Designing a minibinder against a Streptomyces acyl carrier protein

The target is an acyl carrier protein from Streptomyces, possibly a single domain of it: MTTAQPPAHDHPTPQTRETTEAPMTVTQWENELRLLFAEVLGMPDVDADDSFFDLGGHSLLASKLTRRVQEAFGVKVPVRRIYQVPTPATLAAYLHAA

The starting minibinder is: DEEEEIDIEELLNEEYGSDAKFLLDFVRQFREKFGATVKIKRKDGNFTLYLKTKDGKLIVINAPEDKFFDPVDELFNEFYEKYEEEQ

Predicted starting complex, target first:
Amino acid sequence: MTTAQPPAHDHPTPQTRETTEAPMTVTQWENELRLLFAEVLGMPDVDADDSFFDLGGHSLLASKLTRRVQEAFGVKVPVRRIYQVPTPATLAAYLHAA
Amino acid sequence: DEEEEIDIEELLNEEYGSDAKFLLDFVRQFREKFGATVKIKRKDGNFTLYLKTKDGKLIVINAPEDKFFDPVDELFNEFYEKYEEEQ
Repeated sequence: MTTAQPPAHDHPTPQTRETTEAPMTVTQWENELRLLFAEVLGMPDVDADDSFFDLGGHSLLASKLTRRVQEAFGVKVPVRRIYQVPTPATLAAYLHAA
Repeated sequence: DEEEEIDIEELLNEEYGSDAKFLLDFVRQFREKFGATVKIKRKDGNFTLYLKTKDGKLIVINAPEDKFFDPVDELFNEFYEKYEEEQ
């Protein structure tokens, strides 16, 4: 009885790990974030490349924004992250890669 | 040997640019909205925040530079929640 190189050589059996739903695309994130930016900033519309802070945002409003993101999508984003990725497009890319 | 109080604007010229902007807004909001005194010092790769509220409560956050900003963010969120509830 010899133990060869193994059965572990094989792929793992069906792993699973996945969600059965399609994840949000970057564009879907971007569209949702434009809506949240507009809501938090009190504006009728926000472009994907508009900076939160150029439109009058500040740390209290950024805290409101991150709370809205958590409520809507279940994702916690630190307020300081908004300073790194301050547009709907850049925040969408960050959230998509998370 | 001594901790040196940092100039947050100088952090903008280092790899901390967005975090420095966050800290400037943090300090401004705490001073303006809560009447707090805020100092941030740097020593040996650590940052230390000293925050004294108007009521005299002292809060200290000490952490390595690469781990400092998460607890500062959490502190801000806690005060924001209290601020919102009192409005």

All structures and binding effects described here come from prediction rather than measurement.

The first round makes two changes, F22W in binder helix 2 and Y83W in helix 3. Our model suggests that together they enhance recognition of the target. The starting design has no dependable binding mode, but now W22 rests against target V79, R80 and Y83, while the binder's W83 makes no lasting contact. That points toward W22, though the pair does not tell us which change matters. Both carry forward.

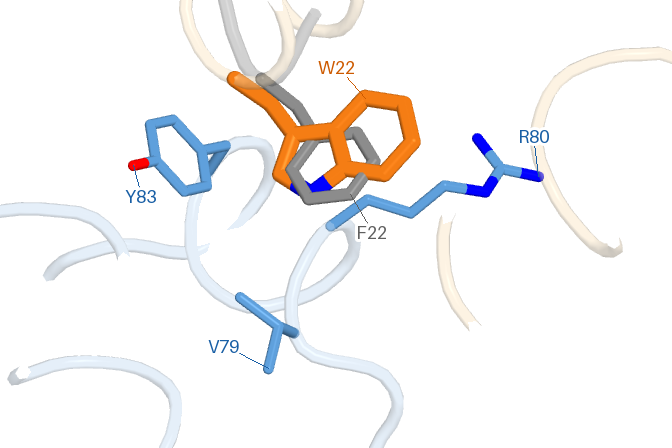
F22W, with the old side chain in gray, the new one in orange and target V79, R80 and Y83 in blue. Each close-up shows one of several predicted models, with close polar atoms joined by dashes; the text follows the consensus of the predictions, so the two can differ.

Next come R28F in helix 2 and D70S in helix 3. We'd expect binding much weaker than that of the best design so far. R28 has no regular target partner, but D70 forms a salt bridge with target R80, which neutral serine cannot replace. Either change could be why the model no longer places the binder reliably, and both are dropped.

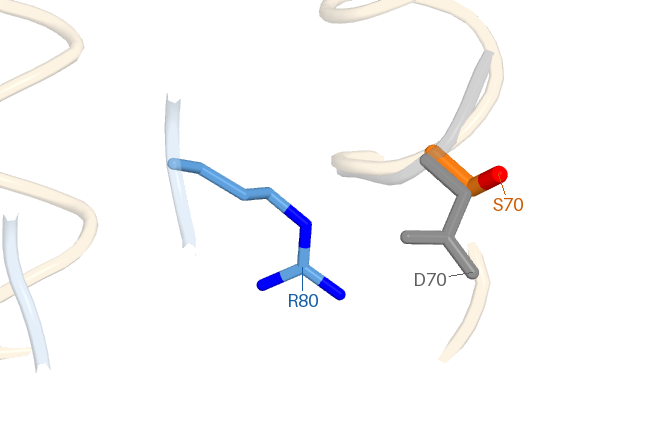
D70S beside target R80, with the variant laid onto the earlier design's pose.

With F26A, in helix 2, the predicted hold on the target is looser. The phenyl ring lies against target S59 and V79, and alanine probably leaves that space unfilled. The binding mode becomes uncertain, so F26 stays.

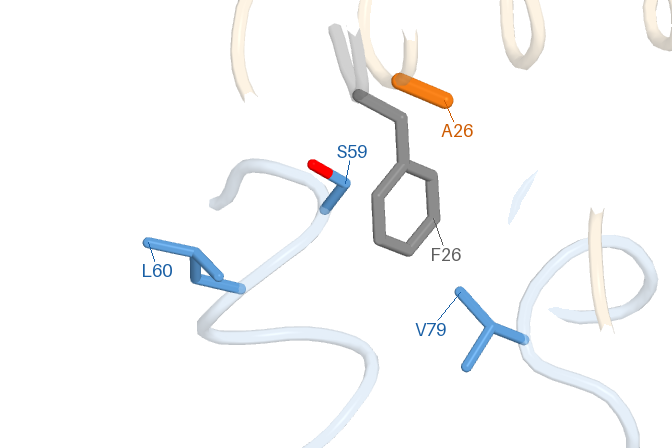
F26A with target S59, L60 and V79.

If the binder acquires D19E, also in helix 2, the complex is predicted to be less stable. D19 pairs with target R80, and the variant has no clear placement. Glutamate keeps the charge, so I suspect its extra methylene puts the carboxylate in a poorer position. We keep aspartate.

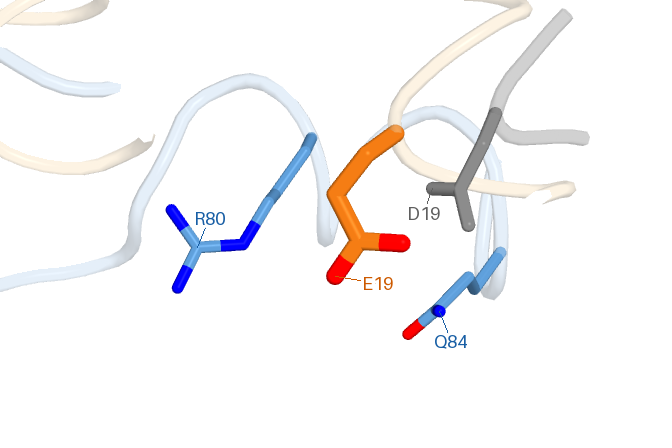
D19E with target R80 and Q84.

The following round tries E81K in helix 3, which our model suggests greatly hinders recognition. E81 only grazes target R67, yet with lysine the binder finds no settled position. Charge acts beyond direct contact, and a positive group near that arginine plausibly repels it. The change is discarded.

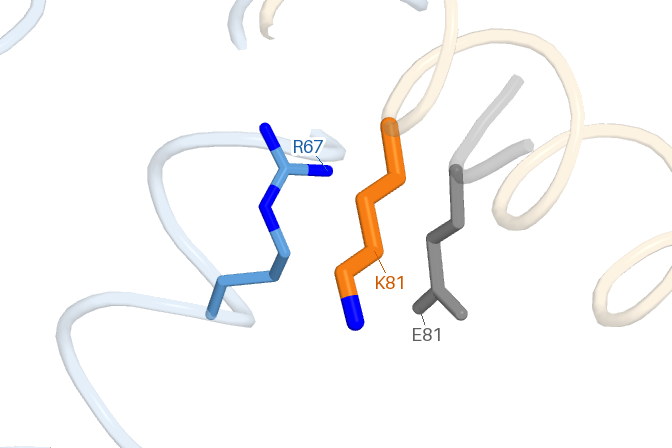
E81K near target R67.

For F69E with D73E, both in helix 3, we'd expect far weaker binding. F69 and D73 both lean on target R80, and D73 also hydrogen-bonds to its backbone. Losing the ring or lengthening the acid could each account for the poorly defined complex that results. Neither change is kept.

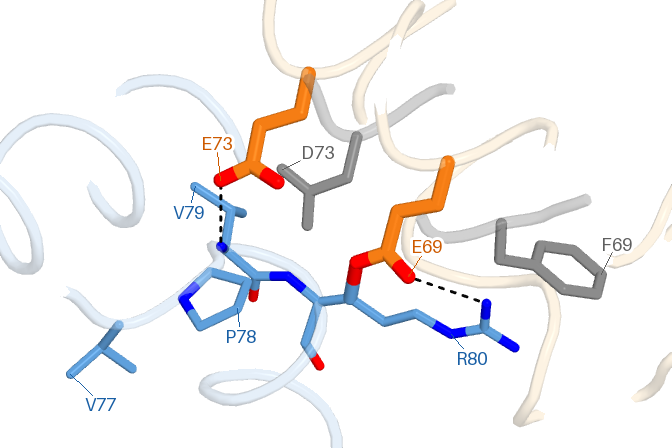
F69E and D73E with target V77, P78, V79 and R80.

E84A, near the end of helix 3, gives a much looser predicted hold than the best design so far. Alanine removes a salt bridge to target R67, and the docking becomes unreliable. Taken with E81K, this suggests that the arginine wants acidic neighbors. E84 stays.

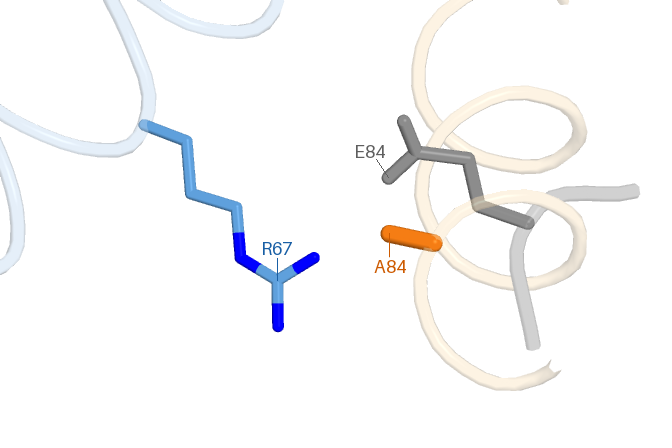
E84A with target R67.

With F69M alone, the modelled complex is far less stable. Methionine is still hydrophobic, but the model cannot settle on a complex once the ring against target R80 is gone. A flat aromatic face probably suits arginine better than either a flexible chain or the acid tried earlier. We keep F69.

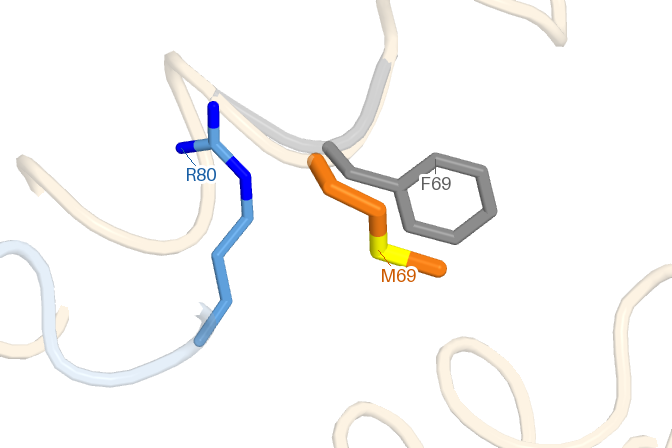
F69M with target R80.

Back in helix 2, our model suggests that W22I hinders recognition. The indole spans target V79, R80 and Y83, a patch that compact, branched isoleucine is unlikely to cover. No convincing arrangement emerges, and W22 remains.

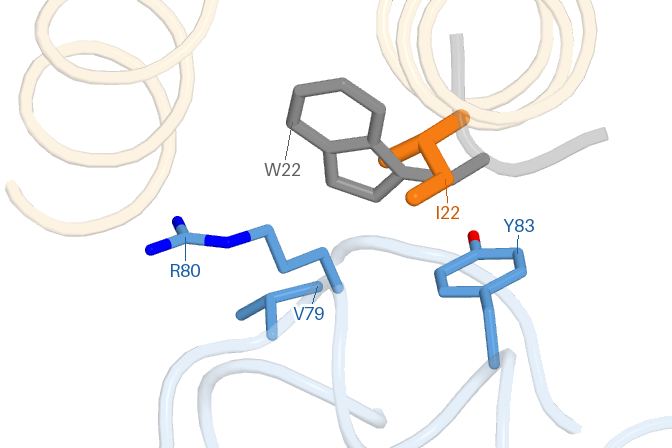
W22I with target V79, R80 and Y83.

For F76N, in helix 3, we'd expect binding much stronger than that of the best design so far. The phenylalanine has no consistent target contact, whereas asparagine sits against target S59 and hydrogen-bonds to its backbone, its side chain and target S63. A small amide seems well matched to these hydroxyls.

The surrounding contacts shift too. Binder W22 reaches target S59, and binder D73 settles against target P78 and V79. Binder F26 gives up its packing on target S59 and V79, and binder D70 loses its bridge to target R80. N76 carries forward.

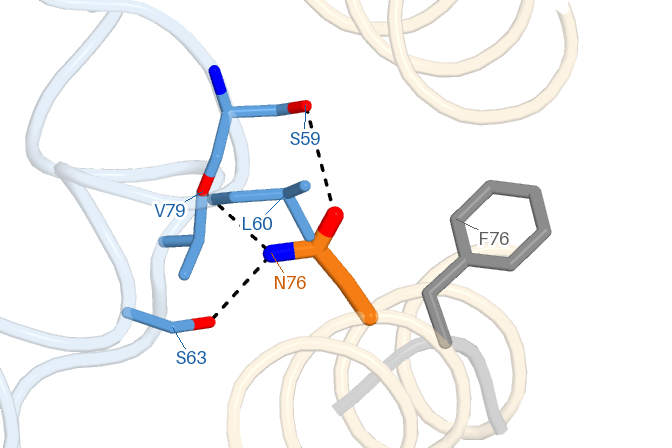
F76N with target S59, L60, S63 and V79.

Combining D19T and W22V in helix 2 leaves the predicted hold far looser. Threonine cannot form the salt bridge to target R80, and valine offers little to replace a ring touching target S59, V79, R80 and Y83. The placement becomes doubtful. We cannot divide the loss between the two changes, and both are set aside.

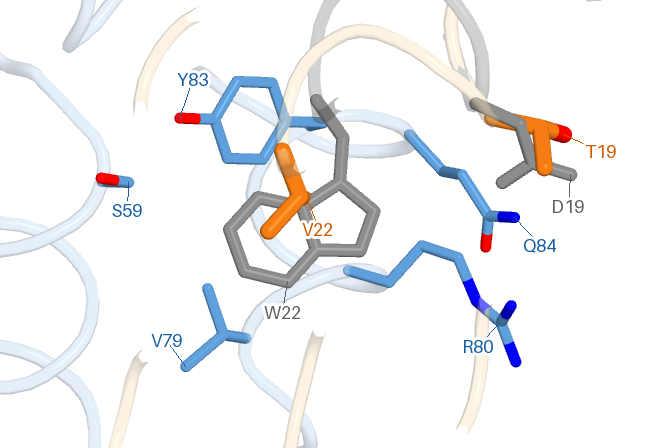
D19T and W22V with target S59, V79, R80, Y83 and Q84.

If the binder takes on F26M, the complex is predicted to be more stable. By now F26 only brushes target S59, and methionine does the same, while binder F34 loses its contact with target L60. The contacts do not explain the gain. Perhaps a flexible chain fits well while supplying the bulk that alanine lacked. M26 joins the best design so far.

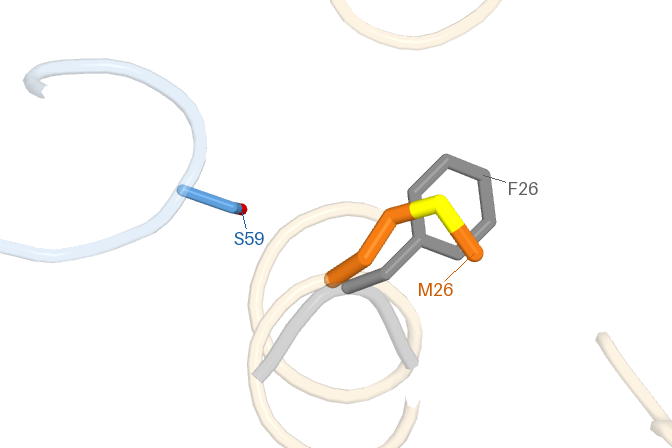
F26M near target S59.

The next round pairs Q29K in helix 2 with F79Y in helix 3, and our model suggests that they severely hinder recognition. Q29 lies against target H58 and L60, while F79 has only marginal contact with that leucine. Adding a charge or a hydroxyl near a nonpolar side chain could be costly, but neither is tested alone. The complex loses definition, and both are dropped.

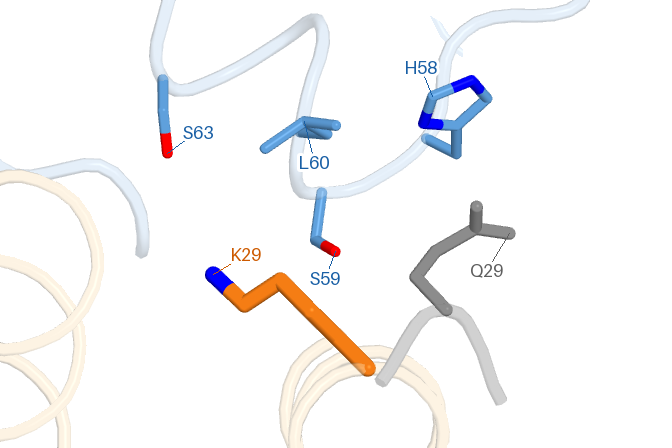
Q29K with target H58, S59, L60 and S63.

W22F restores the starting residue, and we'd expect stronger binding than with the best design so far. Phenylalanine touches the same target residues, S59, V79, R80 and Y83. Binder D70 regains its bridge to target R80 and binder E74 forms one with target K76, although binder K21 comes away from target F53 and Y83. Given the isoleucine and valine variants, I infer that an aromatic ring matters here, with the smaller ring fitting better now that positions 26 and 76 have changed. F22 is kept.

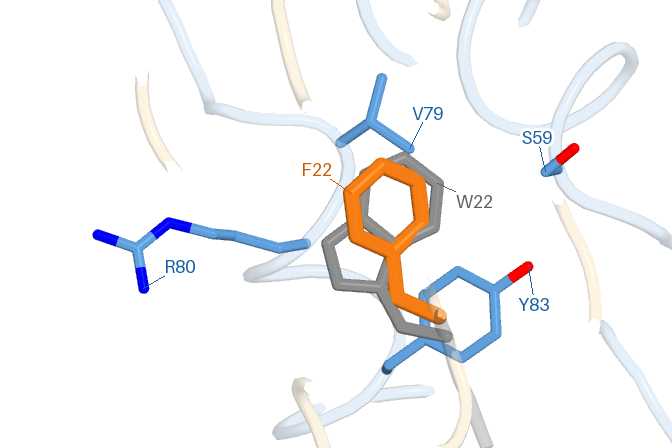
W22F with target S59, V79, R80 and Y83.

With D66E, in a binder loop, the predicted hold is looser. Neither acid makes a persistent target contact, so the interface offers no explanation, though the loop itself may prefer aspartate. D66 stays.

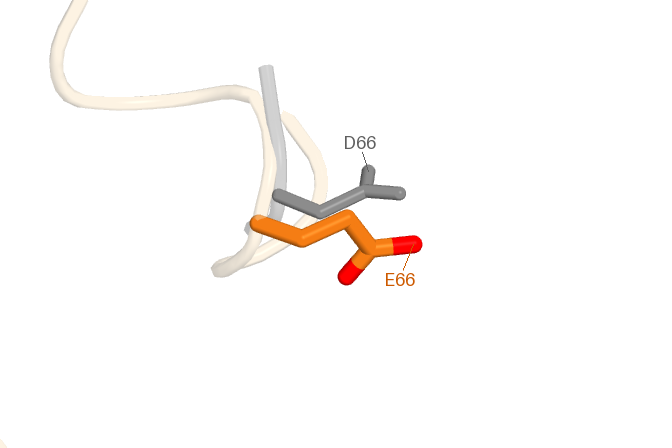
D66E, with no target residue close enough to be drawn.

Should the binder acquire K33R in helix 2, the modelled complex is about as stable as before. Lysine rests on target L60, whereas arginine hydrogen-bonds to target H58. The exchange appears roughly even, and we keep lysine.

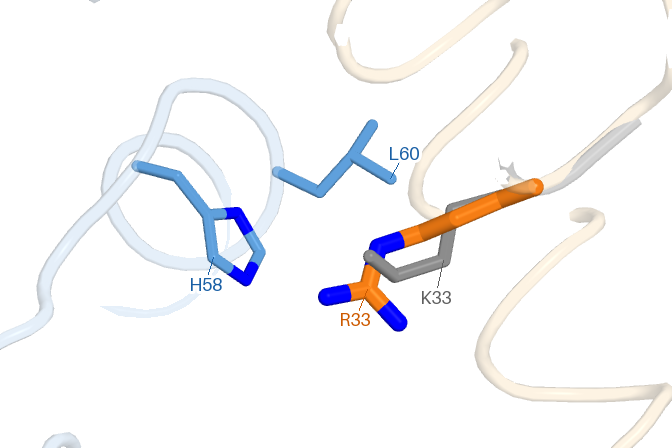
K33R with target H58 and L60.

At the same position, our model suggests that K33Y makes little difference to recognition. Tyrosine preserves the contact with target L60. Binder K21 returns to target Y83, but binder E74 loses its bridge to target K76. Position 33 seems to tolerate several long side chains, and K33 remains.

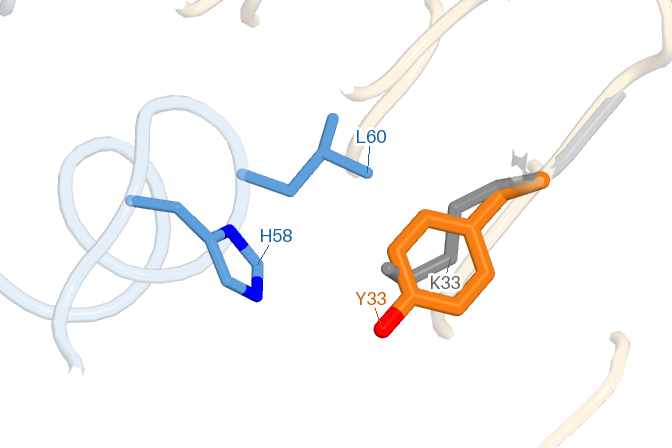
K33Y with target H58 and L60.

For D25T, in helix 2, we'd expect weaker binding than with the best design so far. Aspartate nestles against target H58 and Y83 and hydrogen-bonds to both Y83 and the backbone of target S59. Threonine retains only the bond to Y83. Binder M26 moves against target S59, but that apparently cannot make up for a carboxylate serving several partners. D25 stays.

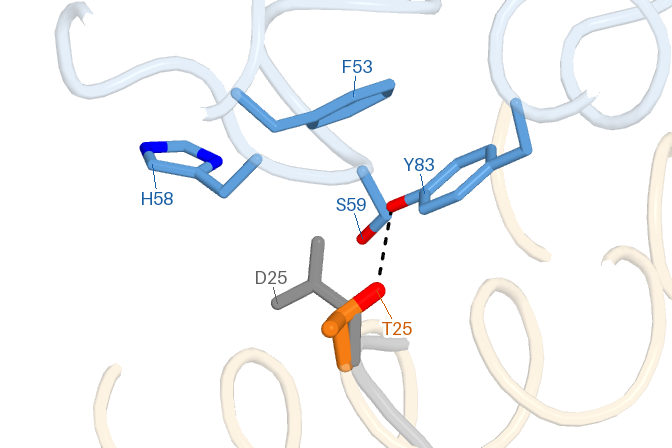
D25T with target F53, H58, S59 and Y83.

The best design overall carries F26M, F76N and Y83W, with position 22 back to phenylalanine. It has a well-defined modelled interface and is predicted to bind far better than the start.

Its sequence is: DEEEEIDIEELLNEEYGSDAKFLLDMVRQFREKFGATVKIKRKDGNFTLYLKTKDGKLIVINAPEDKFFDPVDELNNEFYEKWEEEQ

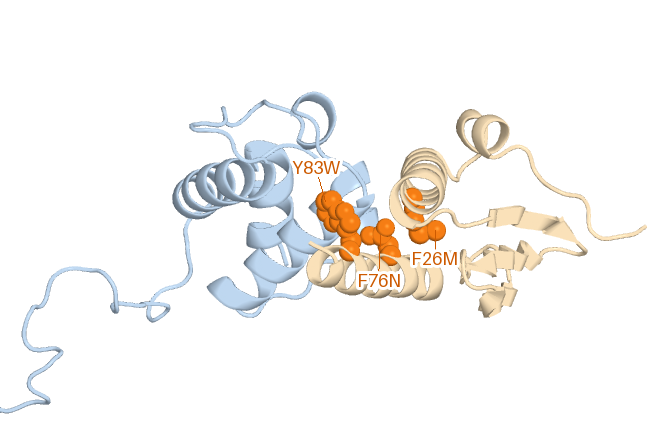
The final complex, with the target in pale blue, the binder in pale orange and side chains that differ from the start as orange spheres.

For this target, the predictions favor a binder whose helices 2 and 3 combine aromatic rings, acids and short polar groups. Target R80 is served by the binder's rings at 22 and 69, salt bridges from D19 and D70, and a backbone hydrogen bond from D73. Target R67 pairs with binder E81 and E84. Around target S59 and S63, the predictions favor the binder's D25 and especially N76, with methionine nearby at 26. Binder Q29, K33, Y80 and W83 cover target L60 in the final model, although only position 33 is varied alone, and it proves tolerant.

The predictions argue against aliphatic replacements for the rings at 22 and 69, alanine at 26, and removing or reversing the negative charge facing target R67. They also discourage treating aspartate and glutamate as interchangeable, since the longer acid is predicted to weaken binding at both 19 and 66.